# An antibody Fv against an Iurida venom toxin

The binder covered a surface made mostly of loops on a venom toxin from Iurida scorpions. It ran from a helix end through a loop of charged and hydrophobic residues, across strands bearing a phenylalanine and a glutamine, and onto neighboring loops.

Target sequence: MKYFIVLCLVSVTLAEEKSACQLHRERELAKEAIPGRLVPECEEDGSYKAMQCHSGGSRFCQCWGEDGTILTAPSTRLTACKCIREKATAEERGKHMVGVFVPDCEPDGTYLKKQCWPSTGHCWCADKDGNKVTEPTRSGVQCE

Starting Fv: VH: QVQLVQSGAEVKKPGSSVKVSCKASGGTIIELVISWVRQAPGQGLEWMGGIDPIDDATNYAQKFQGRVTITADESSAYMELSSLRSEDTAVYYCATPDTRIPSLALAYWGQGTLVTVSS VL: DIQMTQSPSTLSASVGDRVTITCRASQNIDDDLAWYQQKPGKAPNLLIYKADTLQTGVPSRFSGSGSGTEFTLTISSLQPDDLATYYCQQYYRPLTFGQGTKVEVK

In silico complex, binder last:
């Protein structure tokens, strides 16, 4: 008696927890491989990985949003997508809010060294991952 | 926007081979997945095969397996069809998906290359 | 290979008519279906991908629906510019096209 009740509850819970990315990945894996089919990669939390690379060549990648929206054209120069993803999110918020900070990104997807927030007049230096390495200031900043 | 440009029309004898080229205007082909599609006069569209130039992955339609070879270099994709017959008289297209859309639908097409096979 | 069967093969219609073209897949293809328009002497043009999503620049009188094995292309009000041959195509497995549907003036 006791054993089958516990098994039923556990089975139901485990069977129903797949993200949009995990379902997308499963659908693509079930299909026959053809040239150009991308099988998306997911994070452990089930969200889409920011950098999605063609399975046969690590040099050709695109940046994707957390929801699977494609943010960039294909590129062999891409090394990071954090800045591009933050920029896309900030630009979307900016449609509804005034003065949103929008980061500036390098063509390889890393952060520009100088970041500025126009509505406040503050600028700072950032590392390639976007961490502030100087305090925000209105008095100008030179980076490097 | 991608613009594909193909090599010119060809007239061939039965038993010979033809090689049609396709290149991207103002760019390289290496970033594009290229499919080849043909259309005989008055007939429908037939997919022949495709290539991903990054890793040279190819796939061929069963009907053309053994007669078609699809290759690419940094500037162009190529389709070679061997042992030509009169039934191979057709317009041959190269086409590519839009890589910014999660779809293999063929968004951009070349102008087509007429290949005529006659005795 | 997945067989794609269109019907009708030829369709006669007047300008302003609602036109519906059907496409049947021999097995499930989810929504991995495209529709193309082709005019004589021209390359095909992509109209719809993922069964129901309009390609950029395609007029809104075109729409697509379906999933699994049954799909439709609808032109809500036929225009002279829409007189062409239409093809469905699956990309679930190695690509295959329907045989085409020619839309003619009645």
């Amino acid at each position: 008696m006791k054993y089958f009740i516990v098994l039923c509850l556990v089975s139901v819970t485990l069977a129903e927890e797949k993200s949009a990315c995990q379902l997308h990945r499963e659908r693509e894996l079930a299909k026959e491989a053809i040239p150009g089919r991308l099988v998306p990669e997911c994070e452990e939390d089930g969200s889409y990985k920011a950098m999605q690379c063609h399975s046969g060549g690590s040099r050709f990648c695109q940046c994707w949003g957390e929801d699977g929206t494609i943010l960039t054209a294909p590129s062999t120069r891409l090394t990071a997508c954090k800045c591009i993803r933050e920029k896309a999110t900030a630009e979307e918020r900016g449609k509804h809010m005034v003065g949103v900070f929008v980061p500036d990104c390098e063509p390889d997807g890393t952060y520009l060294k100088k970041q500025c927030w126009p509505s406040t007049g503050h600028c700072w230096c950032a590392d390639k991952d976007g961490n502030k390495v100087t305090e925000p200031t209105r008095s100008g900043v030179q980076c490097e | 926007q991608v613009q594909l440009v193909q090599s010119g029309a060809e007239v061939k004898k039965p038993g010979s081979s033809v090689k049609v080229s396709c290149k991207a205007s103002g760019g390289t082909i290496i970033e594009l997945v290229i499919s080849w599609v043909r259309q005989a006069p008055g007939q429908g569209l037939e997919w022949m095969g495709g290539i991903d130039p990054i890793d040279d992955a190819t796939n061929y339609a069963q009907k053309f397996q053994g007669r078609v070879t699809i290759t690419a270099d940094e500037s162009s994709a190529y389709m070679e069809l061997s042992s030509l017959r009169s039934e191979d008289t057709a317009v041959y297209y190269c086409a590519t998906p839009d890589t910014r859309i999660p779809s293999l639908a063929l968004a951009y097409w070349g102008q087509g290359t007429l290949v005529t096979v006659s005795s | 290979d997945i067989q794609m069967t269109q019907s009708p093969s030829t369709l006669s219609a007047s300008v302003g008519d609602r036109v519906t073209i059907t496409c049947r897949a021999s097995q499930n293809i989810d929504d991995d279906l495209a529709w193309y328009q082709q005019k004589p002497g021209k390359a095909p043009n992509l109209l719809i991908y993922k069964a129901d999503t309009l390609q950029t620049g395609v007029p809104s009188r075109f729409s697509g629906s379906g999933s699994g094995t049954e799909f439709t292309l609808t032109i809500s009000s036929l225009q002279p510019d829409d007189l062409a041959t239409y093809y469905c195509q699956q990309y679930y497995r190695p690509l295959t096209f329907g045989q085409g549907t020619k839309v003619e003036v009645k």

All structures and effects described here are a structural model's predictions, plausible but untested by experiment. Binder residues are marked VH or VL, all others belong to the toxin, and numbering is sequential along each chain. Each design was made from, and compared with, the best one so far, called the parent sequence.

## CDR-H2 and its neighbors near toxin P35 and F60

The first design, VH I51M, was predicted to leave binding essentially unchanged and was not kept. Isoleucine and methionine both only grazed toxin P35, so the longer side chain apparently found nothing more to hold.

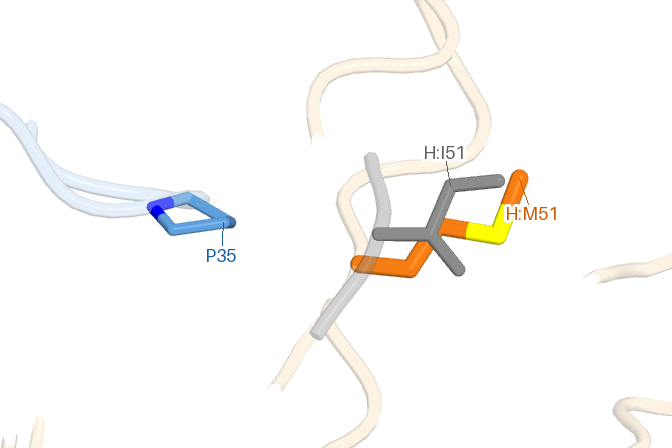
VH I51M beside toxin P35, with the old side chain in gray, the new one in orange and the toxin residue in blue. Each close-up shows one of several predicted models, with close polar atoms joined by dashes; the discussion ignores those that don't recur across predictions.

VH D52L was predicted to stabilize the complex greatly and became the parent sequence. The aspartate had hydrogen-bonded to toxin H54, whereas leucine lay against F60. Nearby, VH I54 gained contact with toxin T76 and VH D55 a hydrogen bond to S58, while VH V33 lost G36 and VL R93 its salt bridge with E32. A hydrophobic side chain probably suited the aromatic ring better than a carboxylate, which is costly to shield from water.

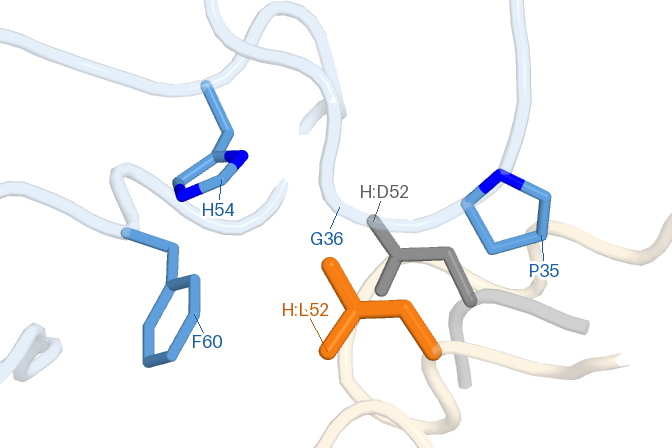
VH D52L with toxin P35, G36, H54 and F60.

Combining VH V33I, G50L and N59Y with VL Y91P made no clear difference in silico, so the parent sequence stayed. VH I33 met toxin G36, VH L50 rested on P35, and VH Y59 added a hydrogen bond to E32. VL P91 preserved the backbone hydrogen bond to R37. However, VH L52 moved from F60 to P35, VH L104 lost G36 and VL P94 lost I34, which may have offset the additions.

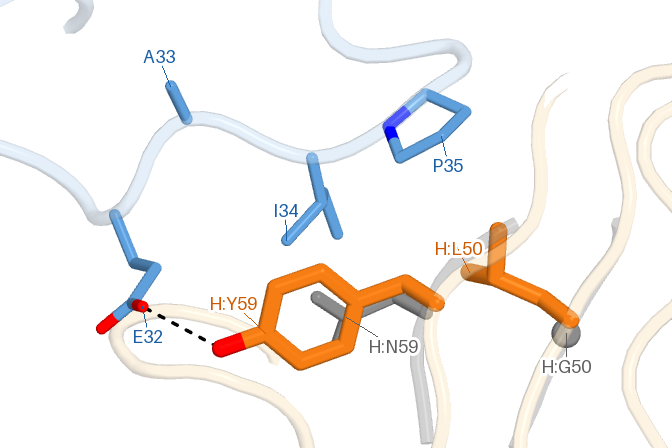
VH N59Y and G50L along toxin E32, A33, I34 and P35.

VH A57M was expected neither to help nor to hurt and was set aside. Alanine had touched only toxin P35, while methionine also reached A33 and I34. The broader contact brought no evident advantage.

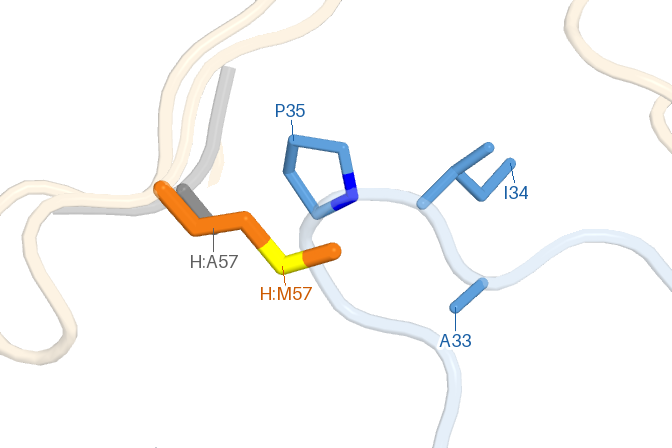
VH A57M next to toxin A33, I34 and P35.

## Both chains around the toxin's K31–R37 loop and adjoining surface

VH E31P, I51N and I54P together with VL Y91N gave a large predicted loss and were discarded. In the parent sequence, VH E31 and I54 had flanked toxin F60, VH I51 had skimmed P35, and VL Y91 had made a backbone hydrogen bond to R37. The variant could not be placed reliably on the toxin. Two prolines may have distorted the loops around F60, but no replacement could be blamed individually.

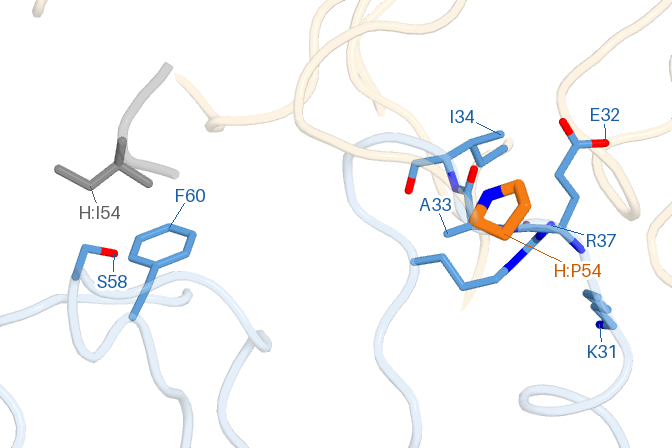
VH I54P, superimposed on the parent sequence's pose, with toxin residues including R37, S58 and F60.

With VH R100T, predicted binding stayed level, and the parent sequence was retained. Arginine had only brushed toxin I70, L71 and A73, and threonine brushed I70 alone. The long, positive side chain therefore seemed to contribute little.

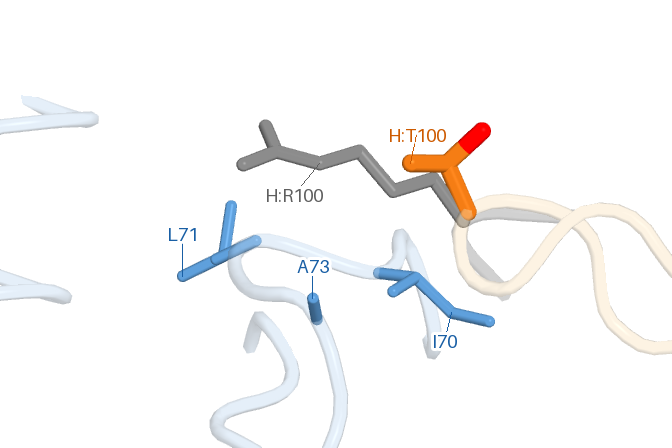
VH R100T near toxin I70, L71 and A73.

A design carrying VH V33Y, L52F and T99S plus VL D30K underperformed badly in silico and was dropped. VH V33 had contacted toxin P35, VH L52 had covered F60, and VH T99 had engaged Q62 and P74. VL D30 had lain just within reach of R27 and K31. No dependable binding arrangement emerged. Crowding by two new aromatic rings was one possible cause, and a lysine near positive toxin residues another.

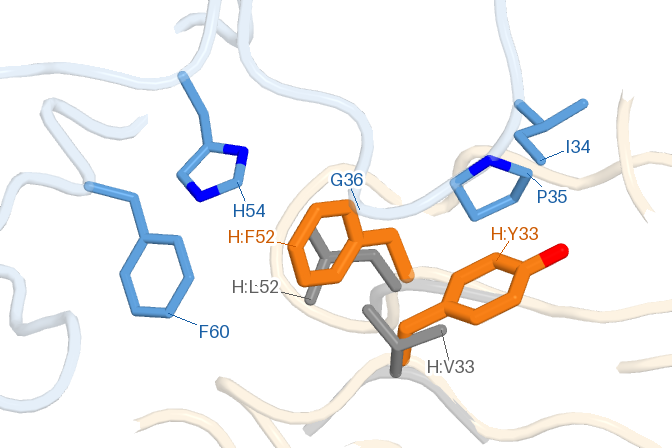
VH L52F and V33Y, overlaid on the parent sequence's pose, with toxin I34, P35, G36, H54 and F60.

VL P94S came out about even in silico and was not adopted. Proline's packing against toxin E32 and I34 gave way to a backbone hydrogen bond to E32, seemingly a fair exchange.

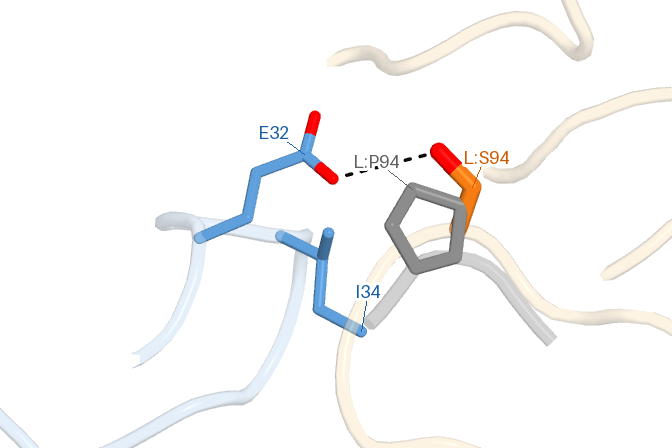
VL P94S beside toxin E32 and I34.

VH L52V, D55E and L104G, joined by VL D32N, were predicted to diminish binding sharply and went no further. The original residues had supplied VH L52's contact with toxin F60, VH D55's hydrogen bond to S58, VH L104's packing across I34, G36 and R37, and VL D32's salt bridge with K31. The new geometry was uncertain. Trimming two hydrophobic side chains while removing a paired charge plausibly weakened several anchors at once.

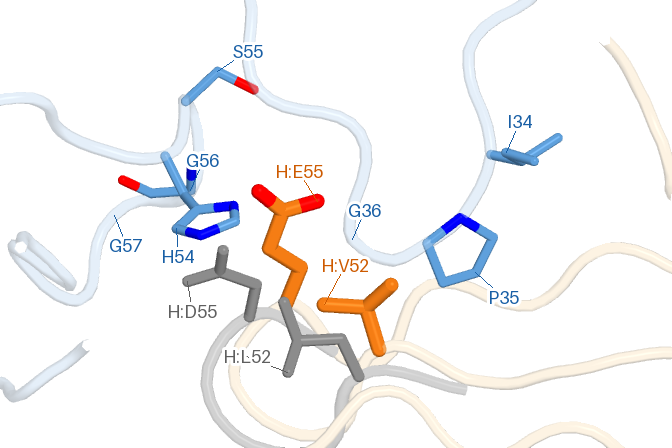
VH D55E and L52V, placed on the parent sequence's pose, with toxin I34–G36 and H54–G57.

The set of VH G50D, I54K and N59F with VL L95R was expected to hurt severely and was also left behind. VH I54 had rested against toxin F60 and T76, and VH N59 against I34 and P35. VH G50 and VL L95 had sat at the fringes of P35 and I34, respectively. No trustworthy complex was obtained, perhaps because three new charges faced largely hydrophobic surface.

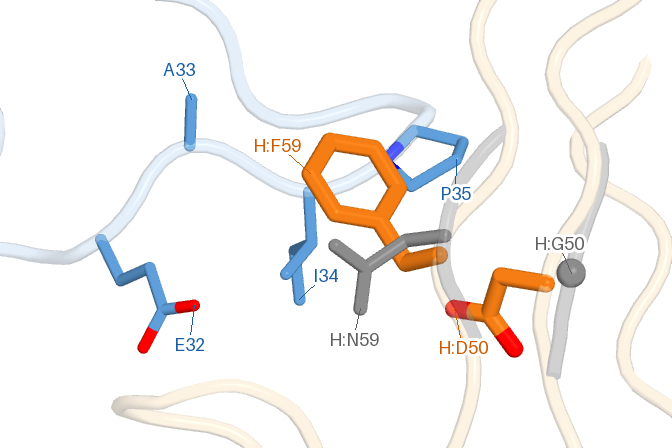
VH N59F and G50D, mapped onto the parent sequence's pose, with toxin E32–P35.

## CDR-H3 and the surrounding loops

VH A57S, T58I and T99M with VL Q55H produced a predicted gain, and this design became the parent sequence. Like the threonine before it, VH M99 made a backbone hydrogen bond to toxin Q62 and leaned on P74. VH S57 still contacted P35, VH I58 remained marginal there, and VL position 55 had no lasting toxin contact either way. Elsewhere, VH D55 lost its packing against G56. These contacts did not explain the gain or single out a replacement.

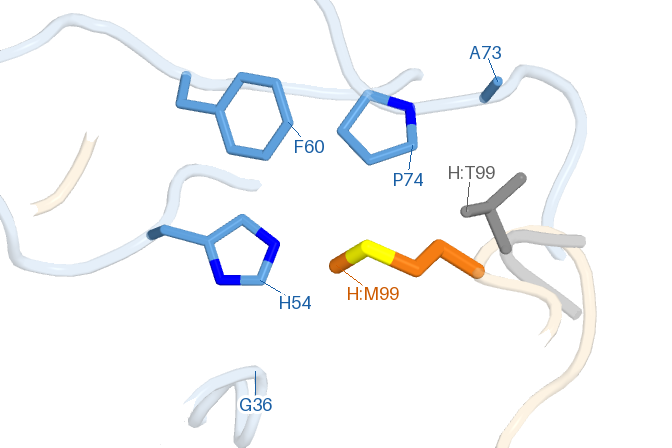
VH T99M with toxin G36, H54, F60, A73 and P74.

Together, VH L52E, R100G and L104W and VL Y92S were predicted to destabilize the complex heavily, leaving the parent sequence in place. VH L52 had met toxin F60, VH R100 had met A73, and VH L104 had fitted against I34, G36 and R37. VL Y92 had engaged K31 and R37. The variant's placement was unresolved. Returning a carboxylate to the F60 patch could have contributed, as could the bulk of tryptophan or the loss of the tyrosine ring.

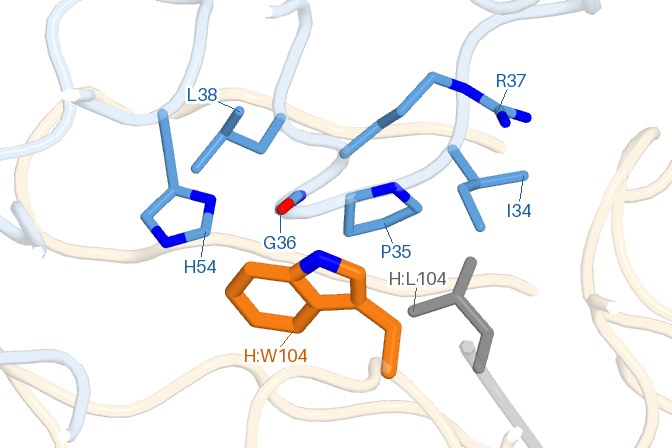
VH L104W with toxin I34–L38 and H54.

VH I51V had no appreciable predicted effect and was not carried forward. Valine scarcely reached toxin P35, like isoleucine and methionine earlier, suggesting a peripheral position that tolerated several hydrophobic residues.

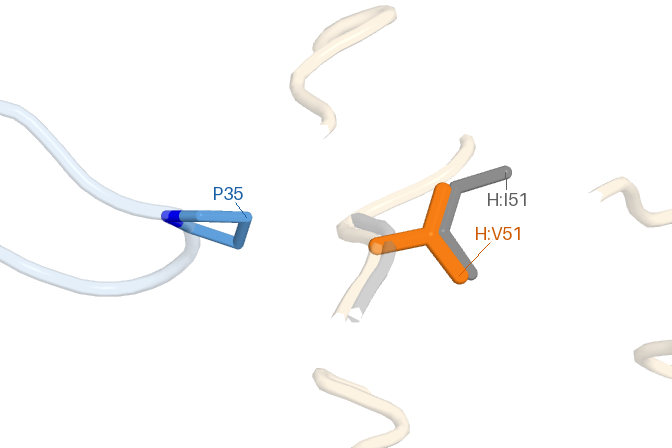
VH I51V beside toxin P35.

The design with VH D55V, R100T and I101L and VL Y91H outperformed the parent sequence in silico and replaced it. VH V55 traded aspartate's hydrogen bonds to toxin S58 and the G56 backbone for packing against S55. VH T100 still touched A73, VH L101 stayed at the edge of I70, and VL H91 kept the backbone hydrogen bond to R37. Meanwhile, VH S57 lost P35 and VH P102 lost I70. Removing another CDR-H2 carboxylate may have helped, but only VH R100T had been tried alone, without clear effect in an earlier parent sequence.

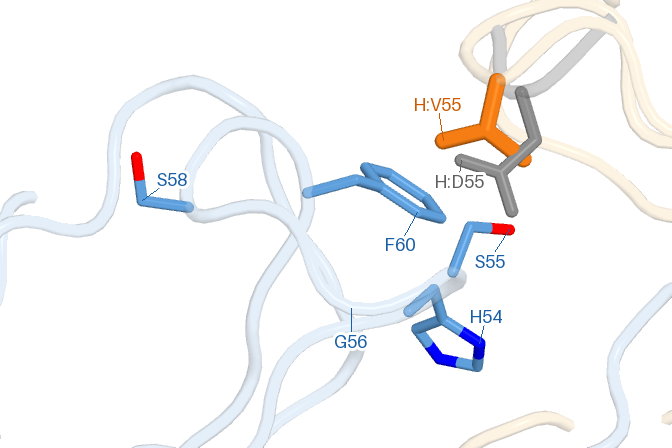
VH D55V with toxin H54, S55, G56, S58 and F60.

## The whole interface

That last design was the best overall and was predicted to boost binding greatly over the starting Fv. It carried VH D52L, D55V, A57S, T58I, T99M, R100T and I101L, along with VL Q55H and Y91H.

Final Fv: VH: QVQLVQSGAEVKKPGSSVKVSCKASGGTIIELVISWVRQAPGQGLEWMGGILPIVDSINYAQKFQGRVTITADESSAYMELSSLRSEDTAVYYCATPDMTLPSLALAYWGQGTLVTVSS VL: DIQMTQSPSTLSASVGDRVTITCRASQNIDDDLAWYQQKPGKAPNLLIYKADTLHTGVPSRFSGSGSGTEFTLTISSLQPDDLATYYCQQHYRPLTFGQGTKVEVK

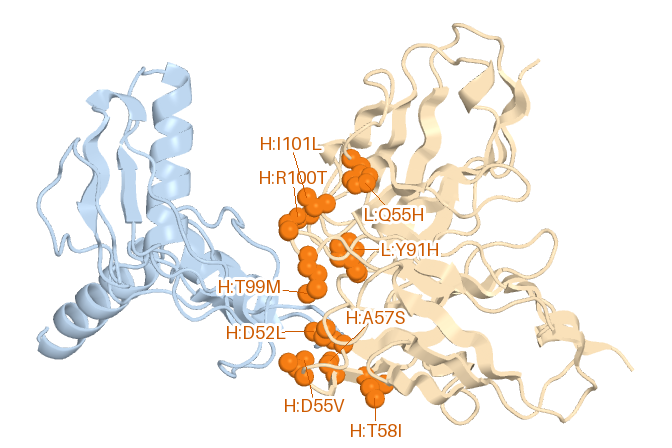
The final complex, with the toxin in pale blue, the binder in pale orange and side chains that differ from the start as orange spheres.

The predictions most clearly favored hydrophobic cover for toxin F60. Leucine at VH 52 was the only single replacement to give a gain, and VH I54 and E31 shared that patch. On the toxin's I34–R37 stretch, the favored design kept compact nonpolar residues at VH V33, VH L104 and VL P94, with VH N59 alongside. Complementary charges at VL D32 and R93 met toxin K31 and E32, and VL Y92 also lay against K31.

Backbone hydrogen bonds tied VL 91 and 92 to toxin R37, and VH 99 to Q62. Those at VL 91 and VH 99 survived some changes of side chain. VH V55 and M99 and VL H91 were favored only as members of groups, while extra contact around toxin P35 earned nothing clear.

The predictions disfavored combinations that put charges against the hydrophobic patches, introduced prolines beside toxin F60, or resized VH L52 and L104, although each of these warnings rested on several simultaneous replacements.